Editing a minibinder against ADP-ribosyl-(dinitrogen reductase) hydrolase

The target is ADP-ribosyl-(dinitrogen reductase) hydrolase from Pseudomonadota.

Target sequence: MAIIISPGIAKKLAEKHGVRPEEVGQCFANRTGKYLLDTRAKHLTNPITRWFISETDQGRKLKVAFIPEGGDTFIRSAFEPDTNEISIYSKYGT

Starting binder sequence: MTIDEVLAAAERVVAALERGPDPVLFPLLITLIKTADARMKAEGASKEQDRRFDNIKVRFSKLLGQDPKIYLKQKKLKDRR

Predicted structure:
Amino acid sequence: MAIIISPGIAKKLAEKHGVRPEEVGQCFANRTGKYLLDTRAKHLTNPITRWFISETDQGRKLKVAFIPEGGDTFIRSAFEPDTNEISIYSKYGT
Amino acid sequence: MTIDEVLAAAERVVAALERGPDPVLFPLLITLIKTADARMKAEGASKEQDRRFDNIKVRFSKLLGQDPKIYLKQKKLKDRR
């Protein structure tokens, strides 16, 4: 099992969100909650996109979205969540 | 197809999936949901069409084994990627 961040996704994470690939890996390693499914119609994928909120080693809170496929984890995005995303994850993802 | 025809098709497919898993119908439901969403956003949707769509999405959440309250809250989130 590998965490896969394509060059295009890595560029988006850096430029749009200021997130480094190592921070994504840290969020997986530090995860204590569940994966939730993203079922919003505009964001619907097959396989269904999973998401969670975790912290980097420095304590930065990130929402990470990914697709599991073939035993690998394909990163879709990672960014600092807003209060609504934190609230949903706190209630349903813990 | 009209918005109503897409919604009716999605309703039939979700009903079939509620009776048992089907590897052909599941991707079809995803396509119908995305199509309905895109058409409703582009053309505008009636309150009744919105209600039907939300009901389909609640049923879809249940098929996935996820609490449909999560969908109801998620749909209000900003579109960020």

Every structure and binding outcome here is a prediction, with no experimental measurement behind it.

1. Is the binder edit D67F likely to strengthen binding? No, it probably weakens it greatly. The binder's loop residue D67 only grazes target Y92, and with phenylalanine there the complex cannot be modelled reliably, so contacts offer no explanation. The starting design stays.

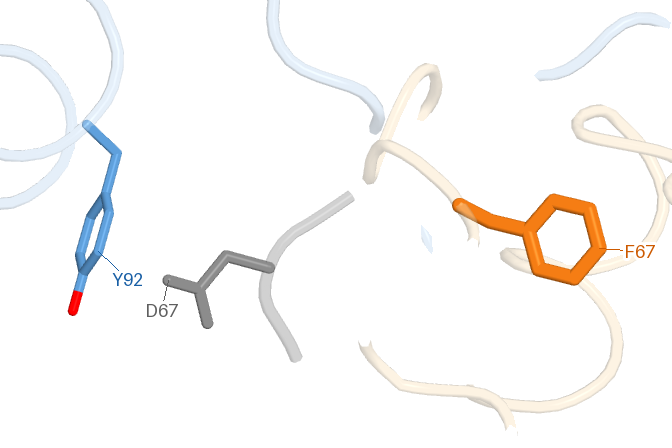
D67F laid onto the earlier pose, with the old side chain gray, the new one orange and target Y92 blue. In every panel, a dashed line is a polar contact in that particular model; the text goes by what most predictions agree on, which may be fewer bonds.

2. Does K73F gain or lose affinity relative to the best design so far? It gains predicted affinity and is carried forward. In binder helix 4, both side chains lie against target I88 and Y92, but an aromatic ring plausibly suits that largely nonpolar surface better than a charged lysine.

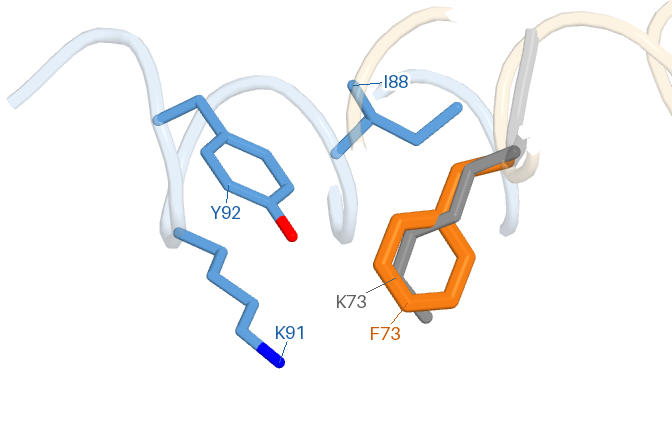
K73F beside target I88, K91 and Y92.

3. If we make F26S, do we lose affinity? Yes, predicted affinity falls sharply, and the edit is dropped. F26 in binder helix 2 rests on target I48, while the small, polar serine makes no lasting contact. Losing that hydrophobic contact with nothing in return probably explains the fall.

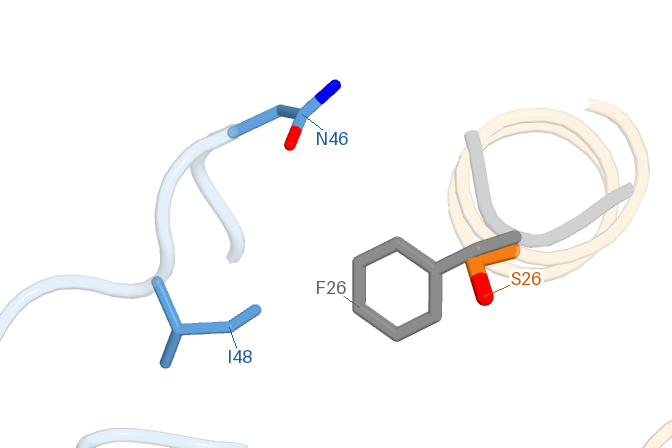
F26S with target N46 and I48.

4. Is binding tighter, looser or the same with F60H/L64F? Much looser, by prediction, so neither edit stays. In binder helix 3, F60 covers target L44 and I48, and L64 meets target L37 and I48. The variant has no dependable placement; added polarity or bulk could disturb this hydrophobic patch.

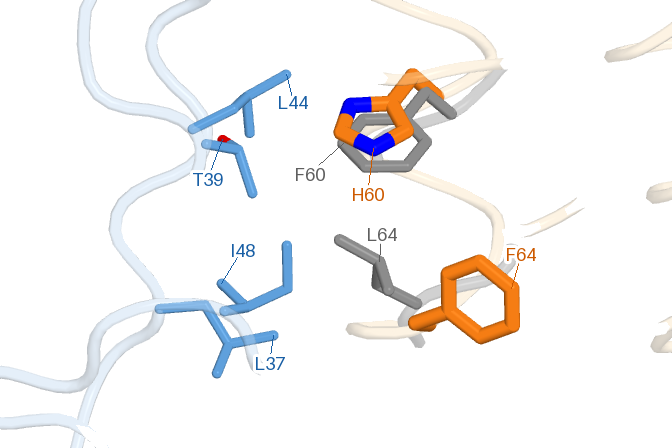
F60H/L64F laid onto the earlier pose, with target L37, T39, L44 and I48.

5. Is I30V/F60W/Y71F/R81D likely to strengthen binding? No, it probably weakens it greatly, and the set is discarded. The binder's smaller V30 keeps target L44 but loses N46, its bulkier W60 adds target T39, and its F71 still only skims T39. At the binder's end, D81 pairs with target R40 in place of D82 and E85. This trial cannot single out a culprit.

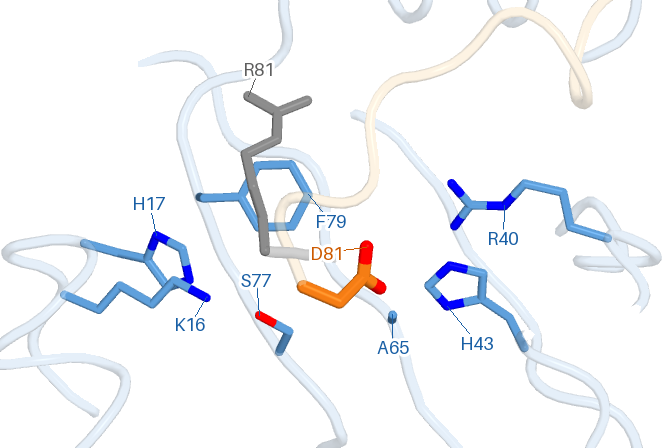
R81D with target residues including R40, H43 and F79.

6. Does I70A/R81D gain or lose affinity against the best design so far? It loses predicted affinity and is set aside. A70 in binder helix 4 still meets target Y92, though alanine offers less nonpolar surface. Binder D81 gives up arginine's salt bridges to target D82 and E85 and makes only glancing contacts.

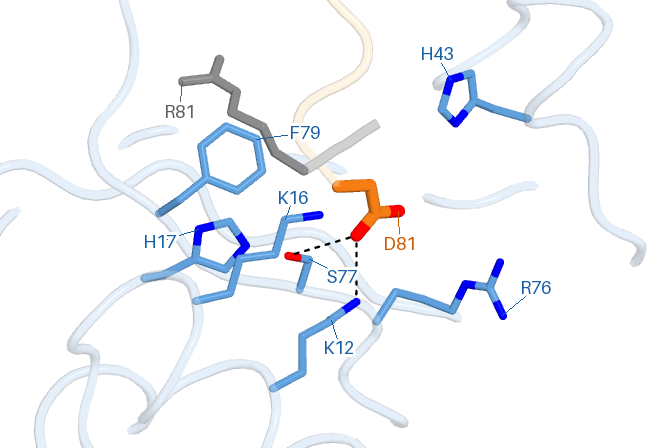
R81D with target residues including K12, H43, S77 and F79.

7. If we make L64K/Y71F/L77N/R80F, do we lose affinity? Yes, computed affinity drops steeply, and none is kept. Beforehand, binder L64 meets target L37 and I48, and binder L77 meets target R40, N84, E85 and I88; the other edited residues hardly engage. Making those leucines charged or polar may be costly, but no reliable complex is available to show it.

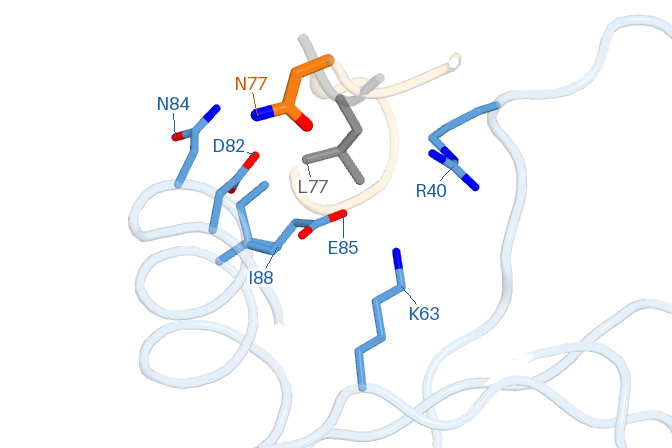
L77N with target residues including R40, N84, E85 and I88.

8. What is the verdict on R81D alone: tighter, looser or the same? About the same in predicted binding, so R81 stays. Salt bridges to target D82 and E85 give way to one with target R40, near the like-charged target D38, apparently an even trade. This suggests that the companion edits drive the losses in trials 5 and 6, pointing to I70A in the latter.

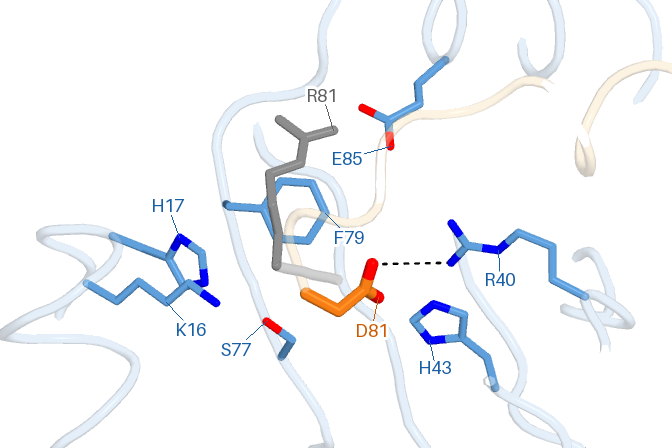
R81D with target residues including R40, S77, F79 and E85.

9. Is F26H likely to strengthen binding? No, it probably weakens it, and F26 is retained. The more polar histidine loses target I48 and only brushes target N46. The penalty is smaller than with serine, perhaps because a ring preserves some bulk.

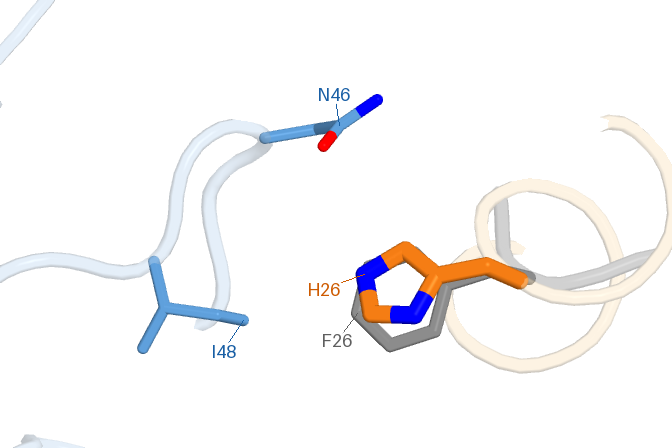
F26H with target N46 and I48.

10. Does Y71T gain or lose affinity? Neither, by prediction, and it is not adopted. In binder helix 4, threonine forms a hydrogen bond to target T39, which tyrosine scarcely reaches. Binder Q66 loses its own bond to T39, possibly cancelling the benefit.

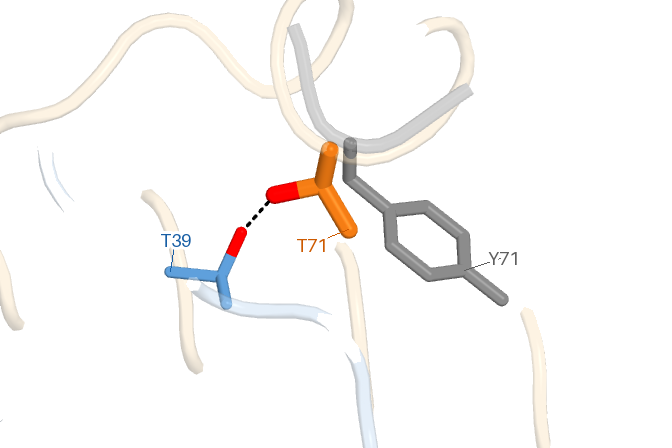
Y71T beside target T39.

11. If we make L64A/Y71H/Q74N/L77I, do we lose affinity? Yes, modelled affinity falls, and the set is dropped. Binder A64 largely withdraws from target L37 and I48, and binder H71 has no stable contact. The binder's shorter N74 loses the hydrogen bond to target L37's backbone, while its I77 loses target N84. Any of these could contribute.

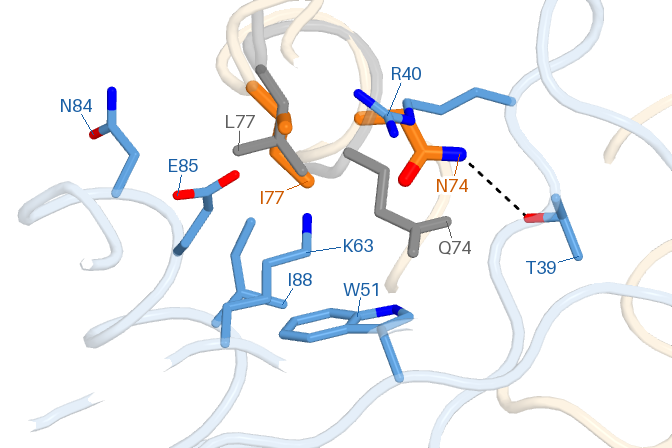
Q74N/L77I with target residues including R40, N84, E85 and I88.

12. Is binding tighter, looser or the same with D79N? It is predicted to be much looser, so D79 stays. This aspartate in the binder's tail forms a salt bridge with target K42. Asparagine still touches K42 and adds a hydrogen bond to target H43, but is neutral. As size hardly changes, the missing charge is the likely cause.

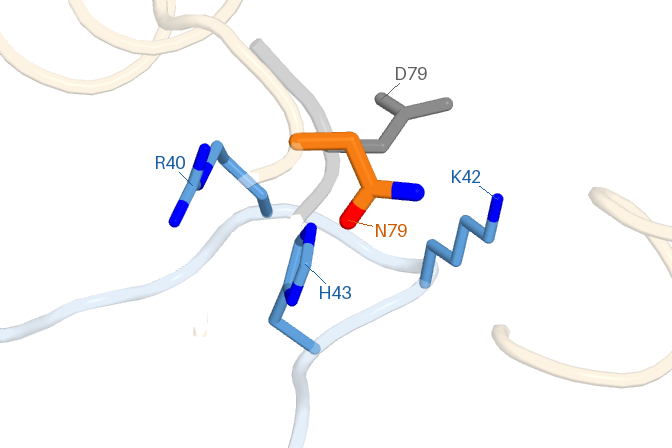
D79N with target R40, K42 and H43.

13. Is P27K/L77Y likely to strengthen binding? No, it probably weakens it greatly, and both edits are discarded. Position 27 in binder helix 2 only skims target N46 either way. Binder Y77 loses leucine's close fit against target R40, N84, E85 and I88, and binder D79 loses its salt bridge to target K42. The larger ring may displace the tail, though neither edit is tested alone.

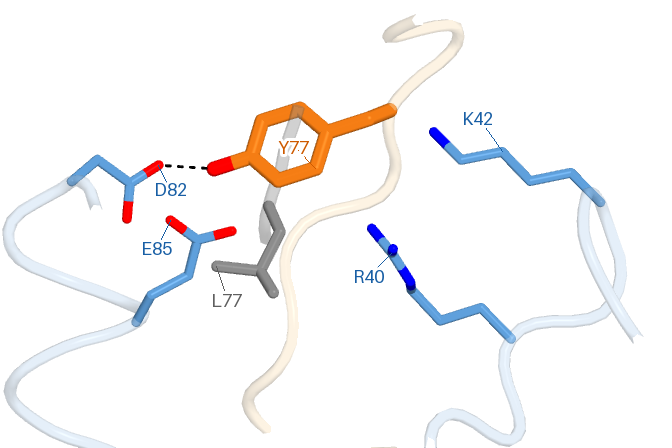
L77Y with the old binder laid onto the new pose, near target R40, K42, D82 and E85.

14. Does Q74E/R81D gain or lose affinity against the best design so far? It gains predicted affinity, and both edits are carried forward. In binder helix 4, E74 exchanges a hydrogen bond to target L37's backbone for bonds to the backbone of target T39 and R40 and to T39's side chain. Binder D81 again pairs with target R40. Since R81D alone is neutral, Q74E probably supplies the gain, by itself or in concert with it. A carboxylate accepts hydrogen bonds well, which may outweigh repulsion from target D38.

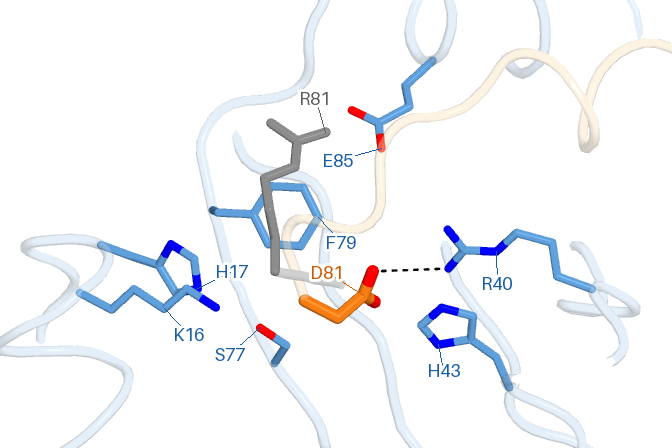
R81D with target residues including H17, R40, H43 and F79.

15. If we make I30W/I33F/R80K/D81L, do we lose affinity? Yes, expected affinity falls sharply, and none is kept. Beforehand, binder I30 and I33 together cover target A41, L44 and N46, binder R80 pairs with target D82 and E85, and binder D81 pairs with target R40. Crowding or lost charge pairing could be responsible, but the variant's placement is too uncertain to tell.

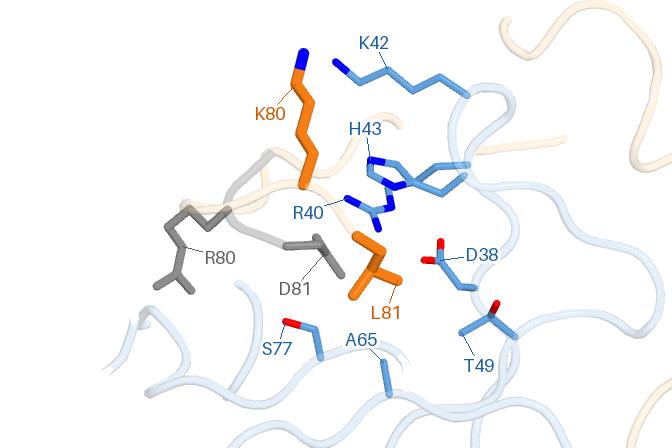
R80K/D81L with target residues including D38, R40, K42 and H43.

16. What is the verdict on F26H/P27Q/R51E/K57M: tighter, looser or the same? Much tighter, by prediction, and all four are carried forward. In binder helix 2, Q27 gains a hydrogen bond to target N46, while H26 loosens from target I48. In binder helix 3, position 51 still has no lasting target contact, and M57 loses lysine's bond to target T39's backbone. Binder F53, F60 and Y71 settle against target A41, I48 and T39, respectively. F26H alone was unfavorable earlier, so the other edits probably compensate, but none can be credited individually.

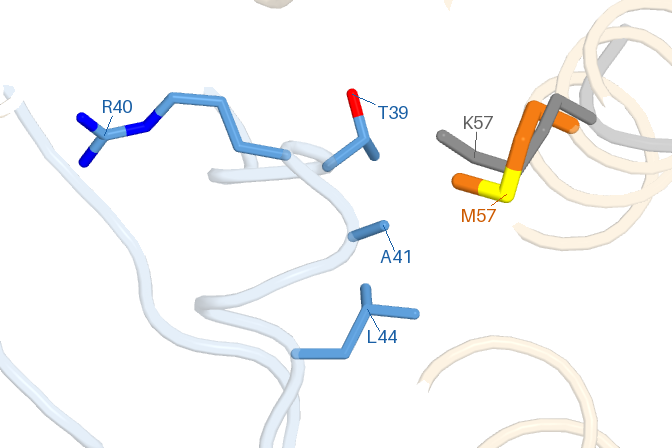
K57M with target T39, R40, A41 and L44.

17. Is A38E/I70A/Y71W/K75R likely to strengthen binding? No, it probably weakens it, and the set is dropped. Position 38 in binder helix 2 stays off the interface, and binder positions 70, 71 and 75 keep their contacts with target Y92, T39 and, marginally, R40. Elsewhere, binder F53, F60 and E74 lose close contact with target A41, I48 and R40, respectively. I70A is again a suspect, though not isolated.

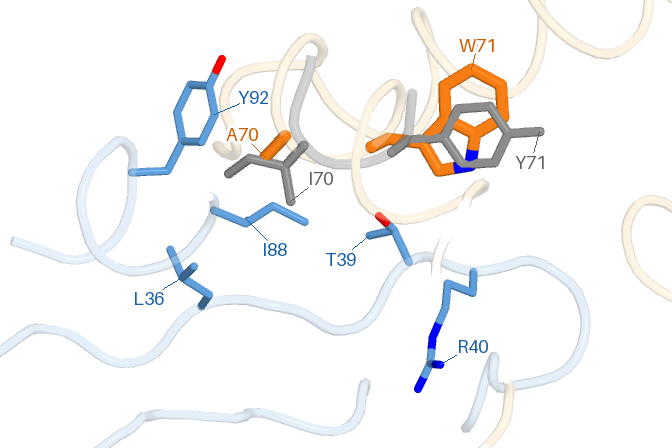
I70A/Y71W with target L36, T39, R40, I88 and Y92.

The best design overall comes from trial 16 and carries F26H/P27Q/R51E/K57M/K73F/Q74E/R81D. It is predicted to bind far better than the starting design, with a confidently modelled interface.

Final binder sequence: MTIDEVLAAAERVVAALERGPDPVLHQLLITLIKTADARMKAEGASKEQDERFDNIMVRFSKLLGQDPKIYLFEKKLKDRD

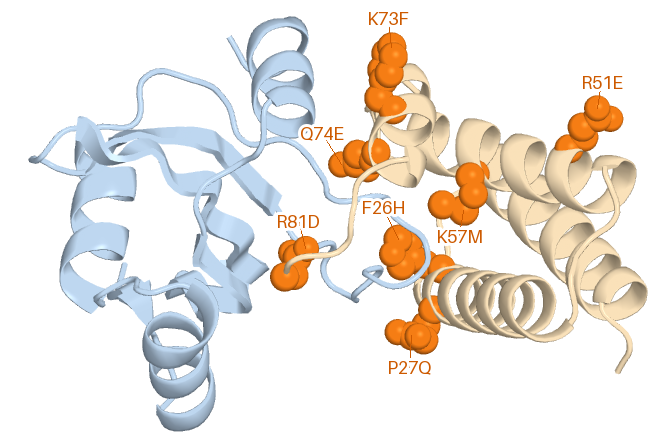
The final complex, with the target pale blue, the binder pale orange and side chains that differ from the start as orange spheres.

The predictions favor a binder that covers two largely nonpolar areas of this target. Binder I30, I33, F53, F60 and L64 lie against the target loop bearing L37, A41, L44 and I48. Against the target helix bearing I88 and Y92, the binder does better with phenylalanine than lysine at 73, and apparently with isoleucine than alanine at 70.

Among polar contacts, the predictions favor a negative charge at binder position 79 for target K42, and probably glutamate at 74 for hydrogen bonds around target T39. The best design also pairs binder Q27 with target N46 and binder R80 with target D82 and E85, though their separate contributions are untested. Binder position 81 tolerates arginine or aspartate, and 71 tyrosine or threonine.

They argue against neutralizing binder D79, or replacing binder F26 with serine or histidine without other changes. Sets of edits that alter binder I30, I33, F60, L64 or L77 also fare poorly, even when the replacements are hydrophobic, so keeping the size and shape of those side chains looks the safer choice.